The binder covers a surface of a Streptomyces polyketide cyclase where helices, strands and loops meet. The strands contribute mostly aromatic and methionine side chains, while the helices and loops mix further hydrophobic residues with polar and charged ones.

Target sequence: MTSTTGEAVVAVSRRIKAPTVDIFRILADPGQHPDFDGSGMLRGGISGVLVSGVGDVFVMRMHYEHYGDYEMNNHVVEYEPDRRIGWEPRPGRGHPDATASGAAWGHRWIFDLLSDGSGATVVTEIFGGSRMPEDKRAQVDSVCAWWQKQMASTLKRLAELCGAR

Starting nanobody (VHH): QVQLQESGGGLVQAGGSLRLSCTASGRTISDYDMGWFRQAPGKEREFVATVSRSGGSTDYADSVKGRFTISRDNAKNTVYLQMNSLKPEDTAVYYCAALSDYSRGFGPVDVYWGQGTQVTVSS

Folding the sequences together gives this model.
């Protein structure tokens, strides 16, 4: 069994003073995603319904001033309990680019958790772009440092949620 | 679609100052994180500065920290880059960028660029 290291376009890591199980529980709970999301656009997932495996879809309620309220359908594509979780966002109800079948550029959000043996976890947030059209991937590469800043903000908020430490 | 137009570039002597402006149309910048990037001849485009959509968070490349200041005026739909203590190595085409959040539909791959404005710093 071999995982590929070629999927990342941008990755950011942070050491969080919490065990992997606590962090994974938050990541697997869409109702908590707005609490650590750095964008300010997430309004809520379905509370109390945890992601349980690859193939699950969780709906995230969103707001963006020019789109209004809309949904994202997040298709779980990676799921290893207490180790790794990832999803592929697709436009949902109310999104201006949505269709009945959904449209996607193939990008993925992945969180990788590595215990450091001290009761803390090195969390890596990955923007996975290997399935994206070349021109869209090139756009992300061209602003890599900016993307990393946004992703670091998400990890900071996740750390704050885990421990208020 | 947001459309961006930079202005304020030009020729300036080392140690001098310039203020770049980037005015948006089609969409309000209040929904975007905004940034400045630059590209010197023969080099890749590099990050210069960014400001969050709320205005509460800024960041700078190490090479410009302390000399450049990014700001935004959402009421005027404009972002600025104040450049002080300019050096010849700051010579580049400067680009304004509007960046979609990574959680927005097709994610953060929607980057909207201006046409660029030339800054030339002579010694």
């Amino acid at each position: 069994m071999t995982s590929t290291t070629g999927e990342a376009v941008v990755a950011v890591s942070r050491r969080i003073k919490a065990p992997t199980v606590d962090i994974f529980r938050i990541l697997a709970d869409p109702g908590q995603h707005p609490d650590f999301d750095g964008s300010g656009m997430l309004r809520g997932g379905i509370s109390g319904v945890l992601v349980s495996g690859v193939g699950d879809v969780f709906v995230m309620r969103m707001h963006y001033e020019h789109y209004g309220d809309y949904e994202m359908n997040n298709h779980v594509v990676e799921y290893e309990p207490d180790r790794r979780i990832g999803w592929e966002p697709r436009p949902g109800r109310g999104h201006p680019d949505a269709t009945a079948s959904g449209a996607a550029w193939g990008h993925r959000w992945i969180f990788d958790l590595l215990s450091d043996g001290s009761g803390a976890t090195v969390v890596t947030e990955i923007f996975g772009g290997s399935r994206m059209p070349e021109d869209k991937r090139a756009q992300v590469d061209s602003v890599c440092a900016w993307w990393q800043k946004q992703m670091a903000s998400t990890l900071k908020r996740l750390a704050e949620l885990c421990g208020a430490r | 679609q947001v459309q961006l137009q930079e202005s304020g570039g030009g020729l300036v002597q080392a140690g001098g100052s310039l203020r770049l402006s980037c005015t948006a149309s089609g969409r309000t910048i209040s929904d975007y994180d905004m940034g400045w990037f630059r590209q010197a001849p023969g080099k890749e485009r590099e990050f210069v500065a960014t400001v969050s959509r709320s205005g509460g968070s800024t960041d700078y490349a190490d090479s410009v920290k302390g000399r450049f200041t990014i700001s935004r005026d959402n009421a005027k739909n404009t972002v600025y880059l104040q450049m002080n203590s300019l050096k010849p190595e700051d010579t580049a085409v400067y680009y304004c960028a509007a960046l979609s959040d990574y959680s927005r539909g097709f994610g953060p791959v929607d980057v909207y660029w201006g046409q660029g404005t030339q800054v030339t710093v002579s010694s």

Residues are numbered sequentially along each chain, not by an antibody scheme. All structures and binding outcomes here are computed predictions, with no experimental measurements behind them. Each variant is made from the best design so far and compared with it. Substitutions are always in the binder, whose three variable loops are called CDR1, CDR2 and CDR3.

V109P, in CDR3, is predicted to strengthen binding. The starting design cannot be placed on the target reliably, whereas this variant settles with its proline against target W147. Proline restricts the backbone and stacks well on aromatic rings, so it may both order the loop and supply a contact. The substitution is carried forward.

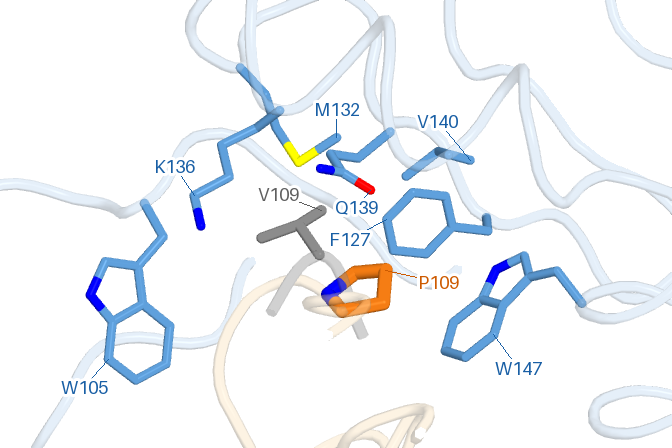
V109P among target W105, F127, V140 and W147, with the old side chain gray, the new one orange and target residues blue. The close-ups each come from a single predicted structure, whose polar contacts are dashed; only those that persist from model to model count as bonds in the text.

A97Q, at the base of CDR3, makes the design far less likely to bind, by the model. The alanine lies against target W146, and with glutamine the binder no longer has a dependable placement. There is probably too little room here for a longer, polar side chain, and alanine stays.

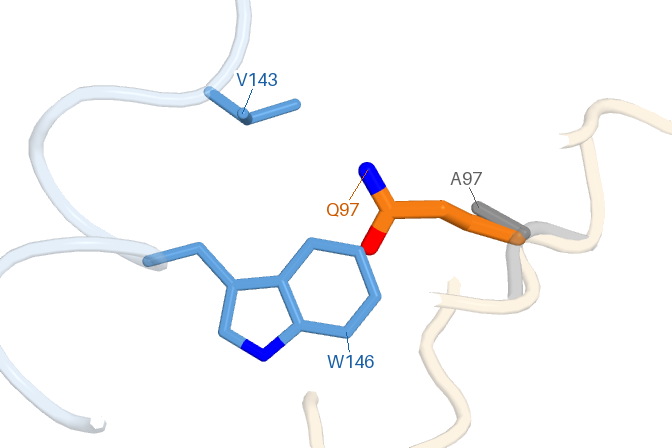
A97Q near target V143 and W146, with the variant laid onto the earlier design's pose.

S30N/T50E, in CDR1 and CDR2, is predicted to weaken binding. Binder S30 has no consistent partner, but T50 both touches and hydrogen-bonds to target W146. The variant's position is uncertain. Putting a charge beside that tryptophan is a plausible cost, although the two effects cannot be separated. Neither substitution is kept.

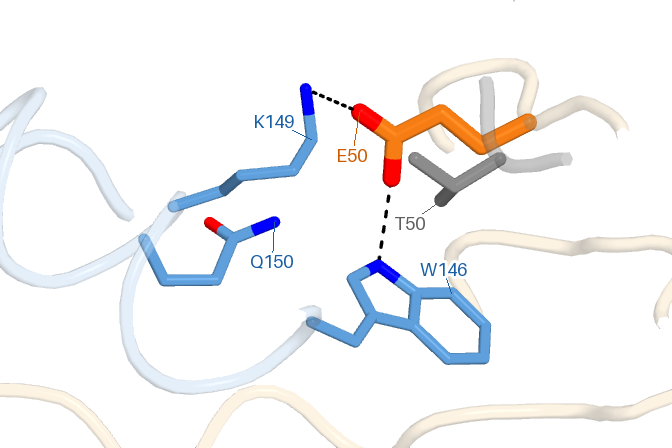
T50E beside target W146, K149 and Q150.

L99V, in CDR3, is inferior by the score. The leucine reaches target W146 and Q150, while the valine variant yields no trustworthy complex. Valine is also hydrophobic, but it is shorter and branches nearer the backbone, so it may fail to span the gap. Leucine is retained.

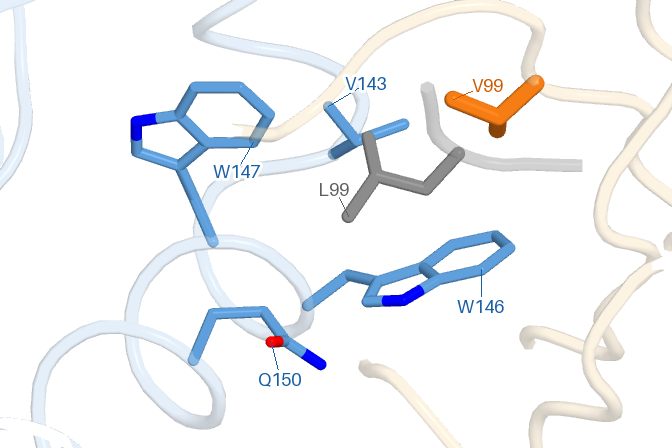
L99V with target V143, W146, W147 and Q150.

G107Y, further along CDR3, is predicted to diminish binding. The glycine only grazes target W105 and H107, and tyrosine leaves the binding mode unresolved. Sparse contact need not mean spare room: a large ring could crowd the site or distort the loop. Glycine remains.

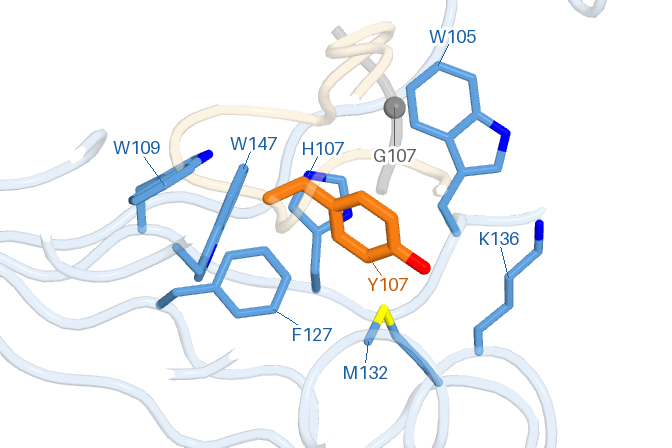
G107Y near target W105, H107, W109 and F127, with the variant superimposed on the earlier design's pose.

S100D, in CDR3, is predicted to bind much more tightly. The serine has no lasting contact, whereas aspartate rests against target Y64 and hydrogen-bonds to it, as suits a carboxylate beside a tyrosine hydroxyl. The binder also shifts. Its D33 trades a hydrogen bond with target Q150 for one with W146, its D101 meets that tryptophan, and its Y102 meets target Y64. Binder F37 leaves target W146, and binder T50 loses its hydrogen bond there. The gain may reflect this whole rearrangement, and V109P/S100D becomes the best design so far.

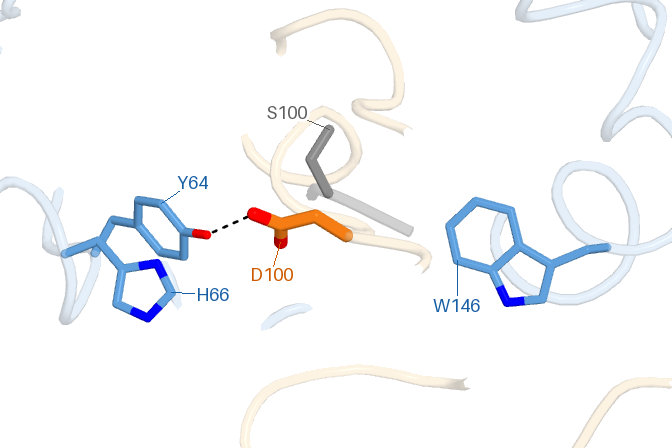
S100D with target Y64, H66 and W146.

P109V, which restores the original CDR3 residue, is predicted to bind more weakly. Valine keeps the proline's contacts with target V140 and W147 but misses F127, and binder D33 switches back from target W146 to Q150. Proline thus appears useful in the shifted arrangement too, and it is kept.

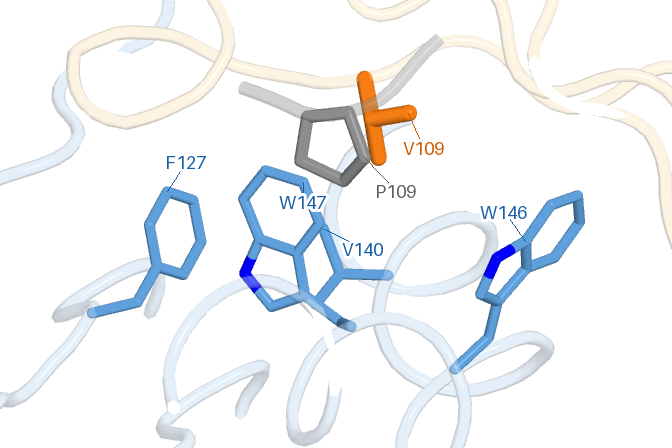
P109V with target F127, V140, W146 and W147.

S103L/P109L, both in CDR3, is far inferior by the score. At binder position 103, a faint contact with target W147 gives way to equally faint ones with M41 and Y70. Leucine at 109 exchanges target F127 for V143. Hydrogen bonds from binder D33 to target W146 and from binder R104 to target T154 disappear. Losing proline probably contributes, but either leucine could be costly, and both are dropped.

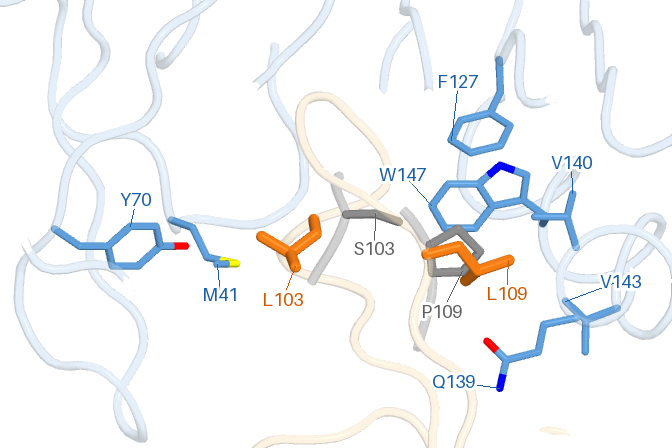
S103L/P109L with target M41, Y70, F127, V140, V143 and W147.

Y32H/P109G, in CDR1 and CDR3, is predicted to weaken binding sharply. The tyrosine leans on target H66, while histidine merely brushes Y64. Glycine gives up the proline's hydrophobic contacts and only skims target W105 and Q139. The binder's D33 hydrogen bond and D101 contact with target W146 also go. A looser, less well packed CDR3 would fit this result, though the histidine's share is unknown. The pair is set aside.

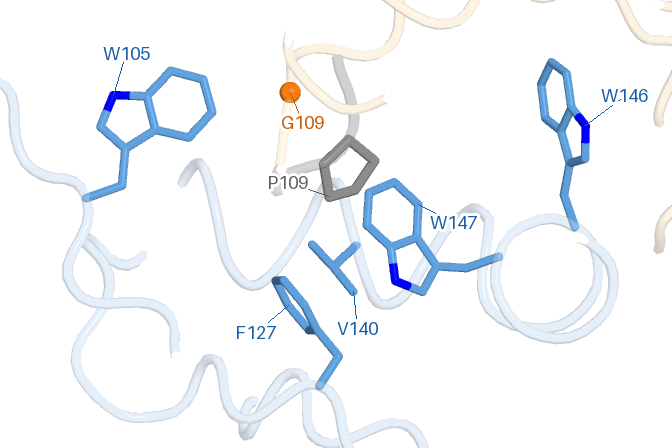
P109G with target W105, F127, V140, W146 and W147.

F106Y, in CDR3, is predicted to boost binding. The phenylalanine already sits among target H33, L42, W87, P89 and W109. Tyrosine preserves the backbone hydrogen bonds to target H107 and W109, adds a hydrogen bond to H33, and now reaches F58, M60, M62, M72 and N74. This largely hydrophobic pocket seems to reward a ring whose polar tip can pair with the histidine. F106Y joins the best design so far.

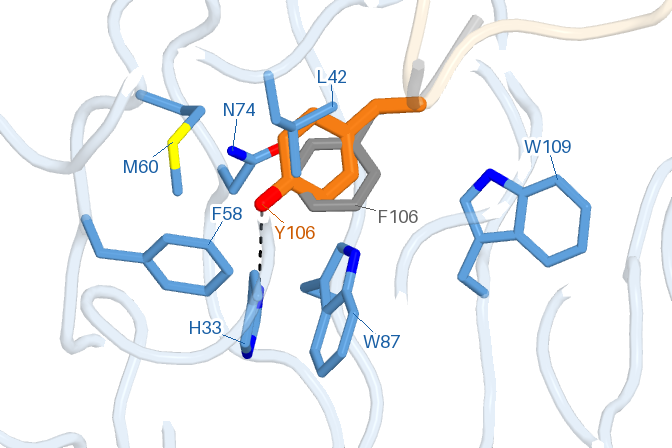
F106Y among target H33, L42, F58, M60, N74, W87 and W109.

S103N/G105L, in the same stretch of CDR3, is superior by the score. The serine, which by now lies against target Y64, becomes an asparagine hydrogen-bonded to target Y70. The glycine makes only glancing contacts, whereas leucine nestles against target H33, F36 and D37, and its backbone bonds to W87 and W109. Binder Y106 loses its own backbone bond to target W109, but binder L99 gains contact with target V143. Both better filling and the new polar contact may help, and the substitutions go forward together.

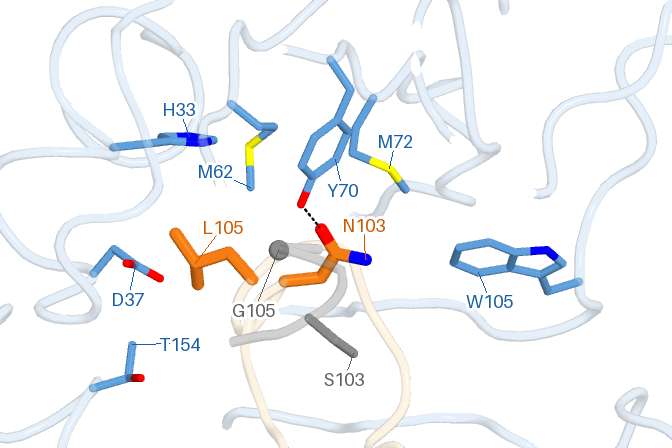
S103N/G105L with target H33, D37, M62 and Y70, the old binder laid onto the new pose.

Y32L/Y102I, in CDR1 and CDR3, is predicted to bind much more weakly. Binder Y32 has just a light hold on target Y64 and H66, which leucine loses. Isoleucine at 102 still touches target M41, Y64 and Y67, but lacks the tyrosine's contact with Y70 and its hydrogen bond to H95. That loss offers a likely explanation, although binder D31 also parts from target H66 and neither substitution is tested alone. Both tyrosines stay.

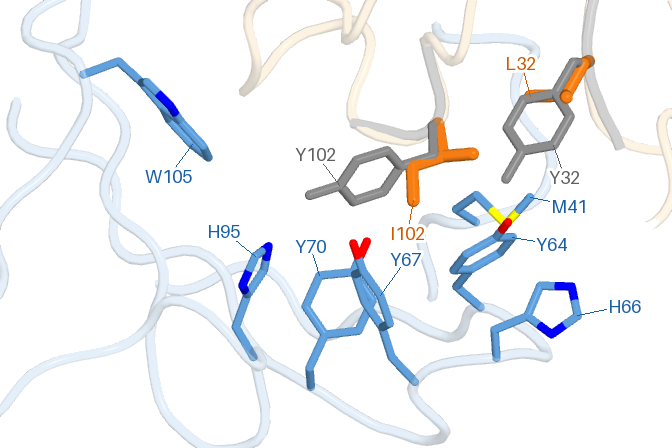
Y32L/Y102I with target M41, Y64, H66, Y67, Y70 and H95.

D100Y, in CDR3, is less likely to bind, by the model. Tyrosine lies against target Y64 without the aspartate's hydrogen bond. Binder R104 and L105 pick up contacts, while D31, L99 and Y102 shed some. Aromatic packing apparently does not make up for the polar pairing, so aspartate is retained.

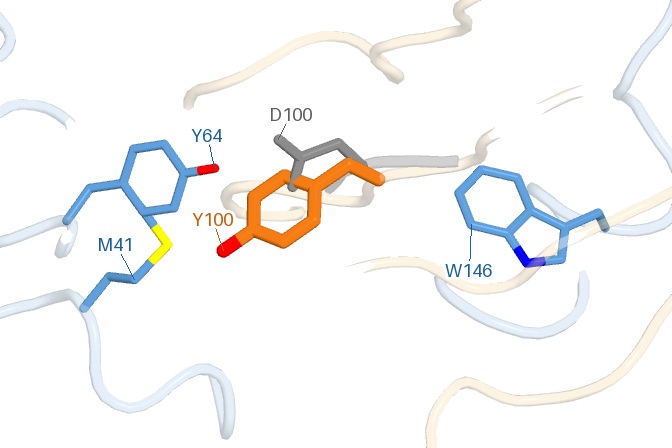
D100Y with target M41, Y64 and W146.

D100K, at the same position, is predicted to diminish binding greatly. Lysine scarcely reaches target Y64 or W146, and the aspartate's hydrogen bond is gone. So are those from binder Y102 to target H95 and from binder R104 to the backbone of target D37. Taken with serine and tyrosine, this suggests a preference for a compact, strong hydrogen-bond acceptor. Aspartate again stays.

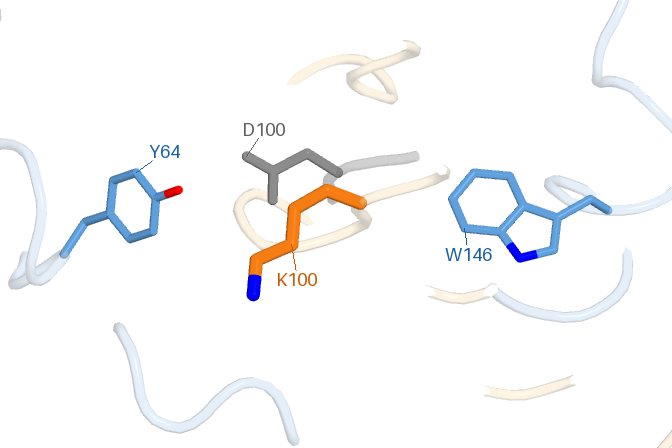
D100K beside target Y64 and W146.

G107A, in CDR3, is far inferior by the score. Alanine gains contact with target W105 but forfeits the glycine's backbone hydrogen bond to target W109. Further away, binder D33 and D101 lose interactions with target W146. Since tyrosine also fares worse than glycine here, the loop may need a conformation or close approach that even a methyl group hinders. Glycine is kept.

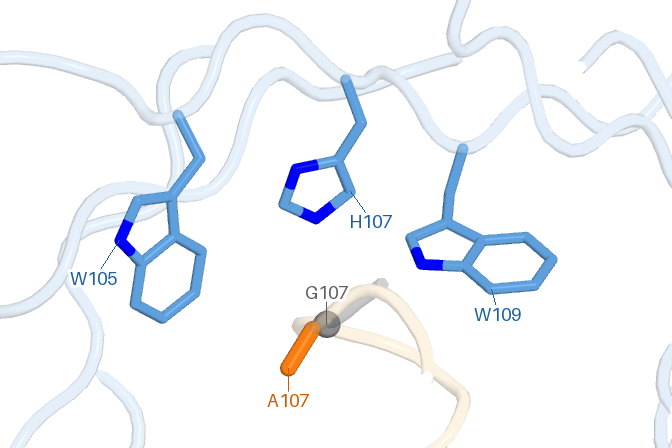
G107A with target W105, H107 and W109.

Y106F, which removes the hydroxyl from this CDR3 ring, is predicted to weaken binding markedly. The hydrogen bond to target H33 vanishes and packing shrinks to target M62 and M72, although the backbone bond to H107 survives. Binder D59 also loses its salt bridge with target K149. Both directions of this swap suggest that the hydroxyl helps seat the ring, and tyrosine remains.

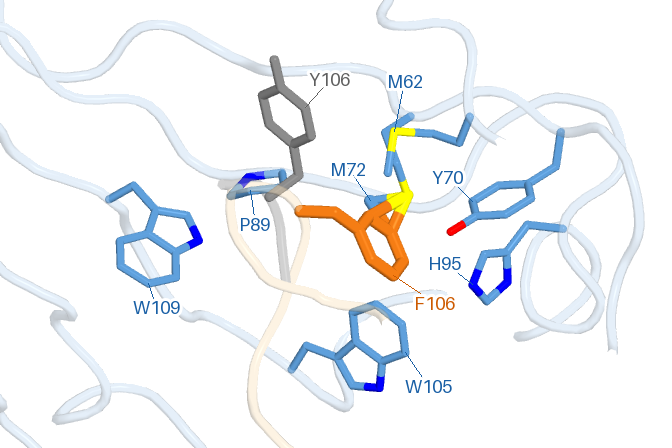
Y106F with target M62, Y70, M72, P89 and W109.

T50I/Y106W, in CDR2 and CDR3, is much less likely to bind, by the model. Isoleucine touches target W146 as threonine does, so its contacts explain little. Tryptophan stays in the pocket but makes no hydrogen bond to target H33 and misses F58, M62, N74 and P89. The larger ring may fit poorly, though its effect is not isolated. Neither substitution is adopted.

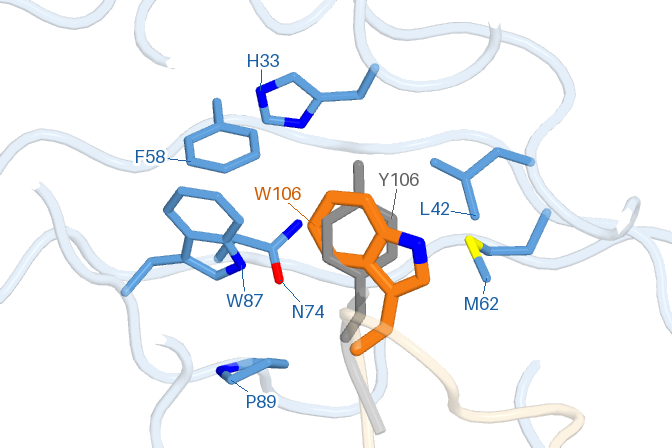
Y106W among target H33, L42, F58, M62, N74, W87 and P89.

The best design overall is S100D/S103N/G105L/F106Y/V109P. It is predicted to bind far more tightly than the starting nanobody, and its interface is modelled with confidence.

Final sequence: QVQLQESGGGLVQAGGSLRLSCTASGRTISDYDMGWFRQAPGKEREFVATVSRSGGSTDYADSVKGRFTISRDNAKNTVYLQMNSLKPEDTAVYYCAALDDYNRLYGPPDVYWGQGTQVTVSS

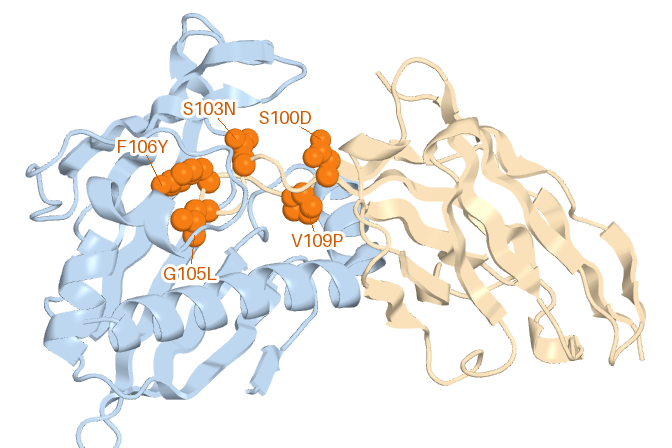
The whole final complex, with the target pale blue, the binder pale orange and side chains that differ from the start as orange spheres.

The predictions favor a binder whose CDR3 fills the target's hydrophobic pocket while satisfying the polar groups in and around it. The clearest preferences, each supported by single substitutions, are tyrosine at 106 to hydrogen-bond with target H33, aspartate at 100 to pair with target Y64, glycine at 107 for a backbone bond to target W109, and proline at 109 against target V140 and W147. Alanine at 97 and leucine at 99, near target W146, are each preferred to the one alternative tried.

Support is less direct for binder Y102, which spans target Y64, Y67, Y70 and H95, for N103 beside target Y70, and for L105 against target F36, because these positions change only in paired substitutions. Outside CDR3, binder D33 and T50 meet target W146, and binder D59 forms a salt bridge with target K149, although neither aspartate is varied.

The predictions disfavor adding a side chain at binder position 107, removing the hydroxyl at 106, replacing the proline at 109, and putting a bulky or positive residue at 100. Glutamine at 97 and the shorter valine at 99 are also best avoided. Across these variants, the model favors side chains matched to their site in size and hydrogen bonding over ones that are simply larger or more hydrophobic.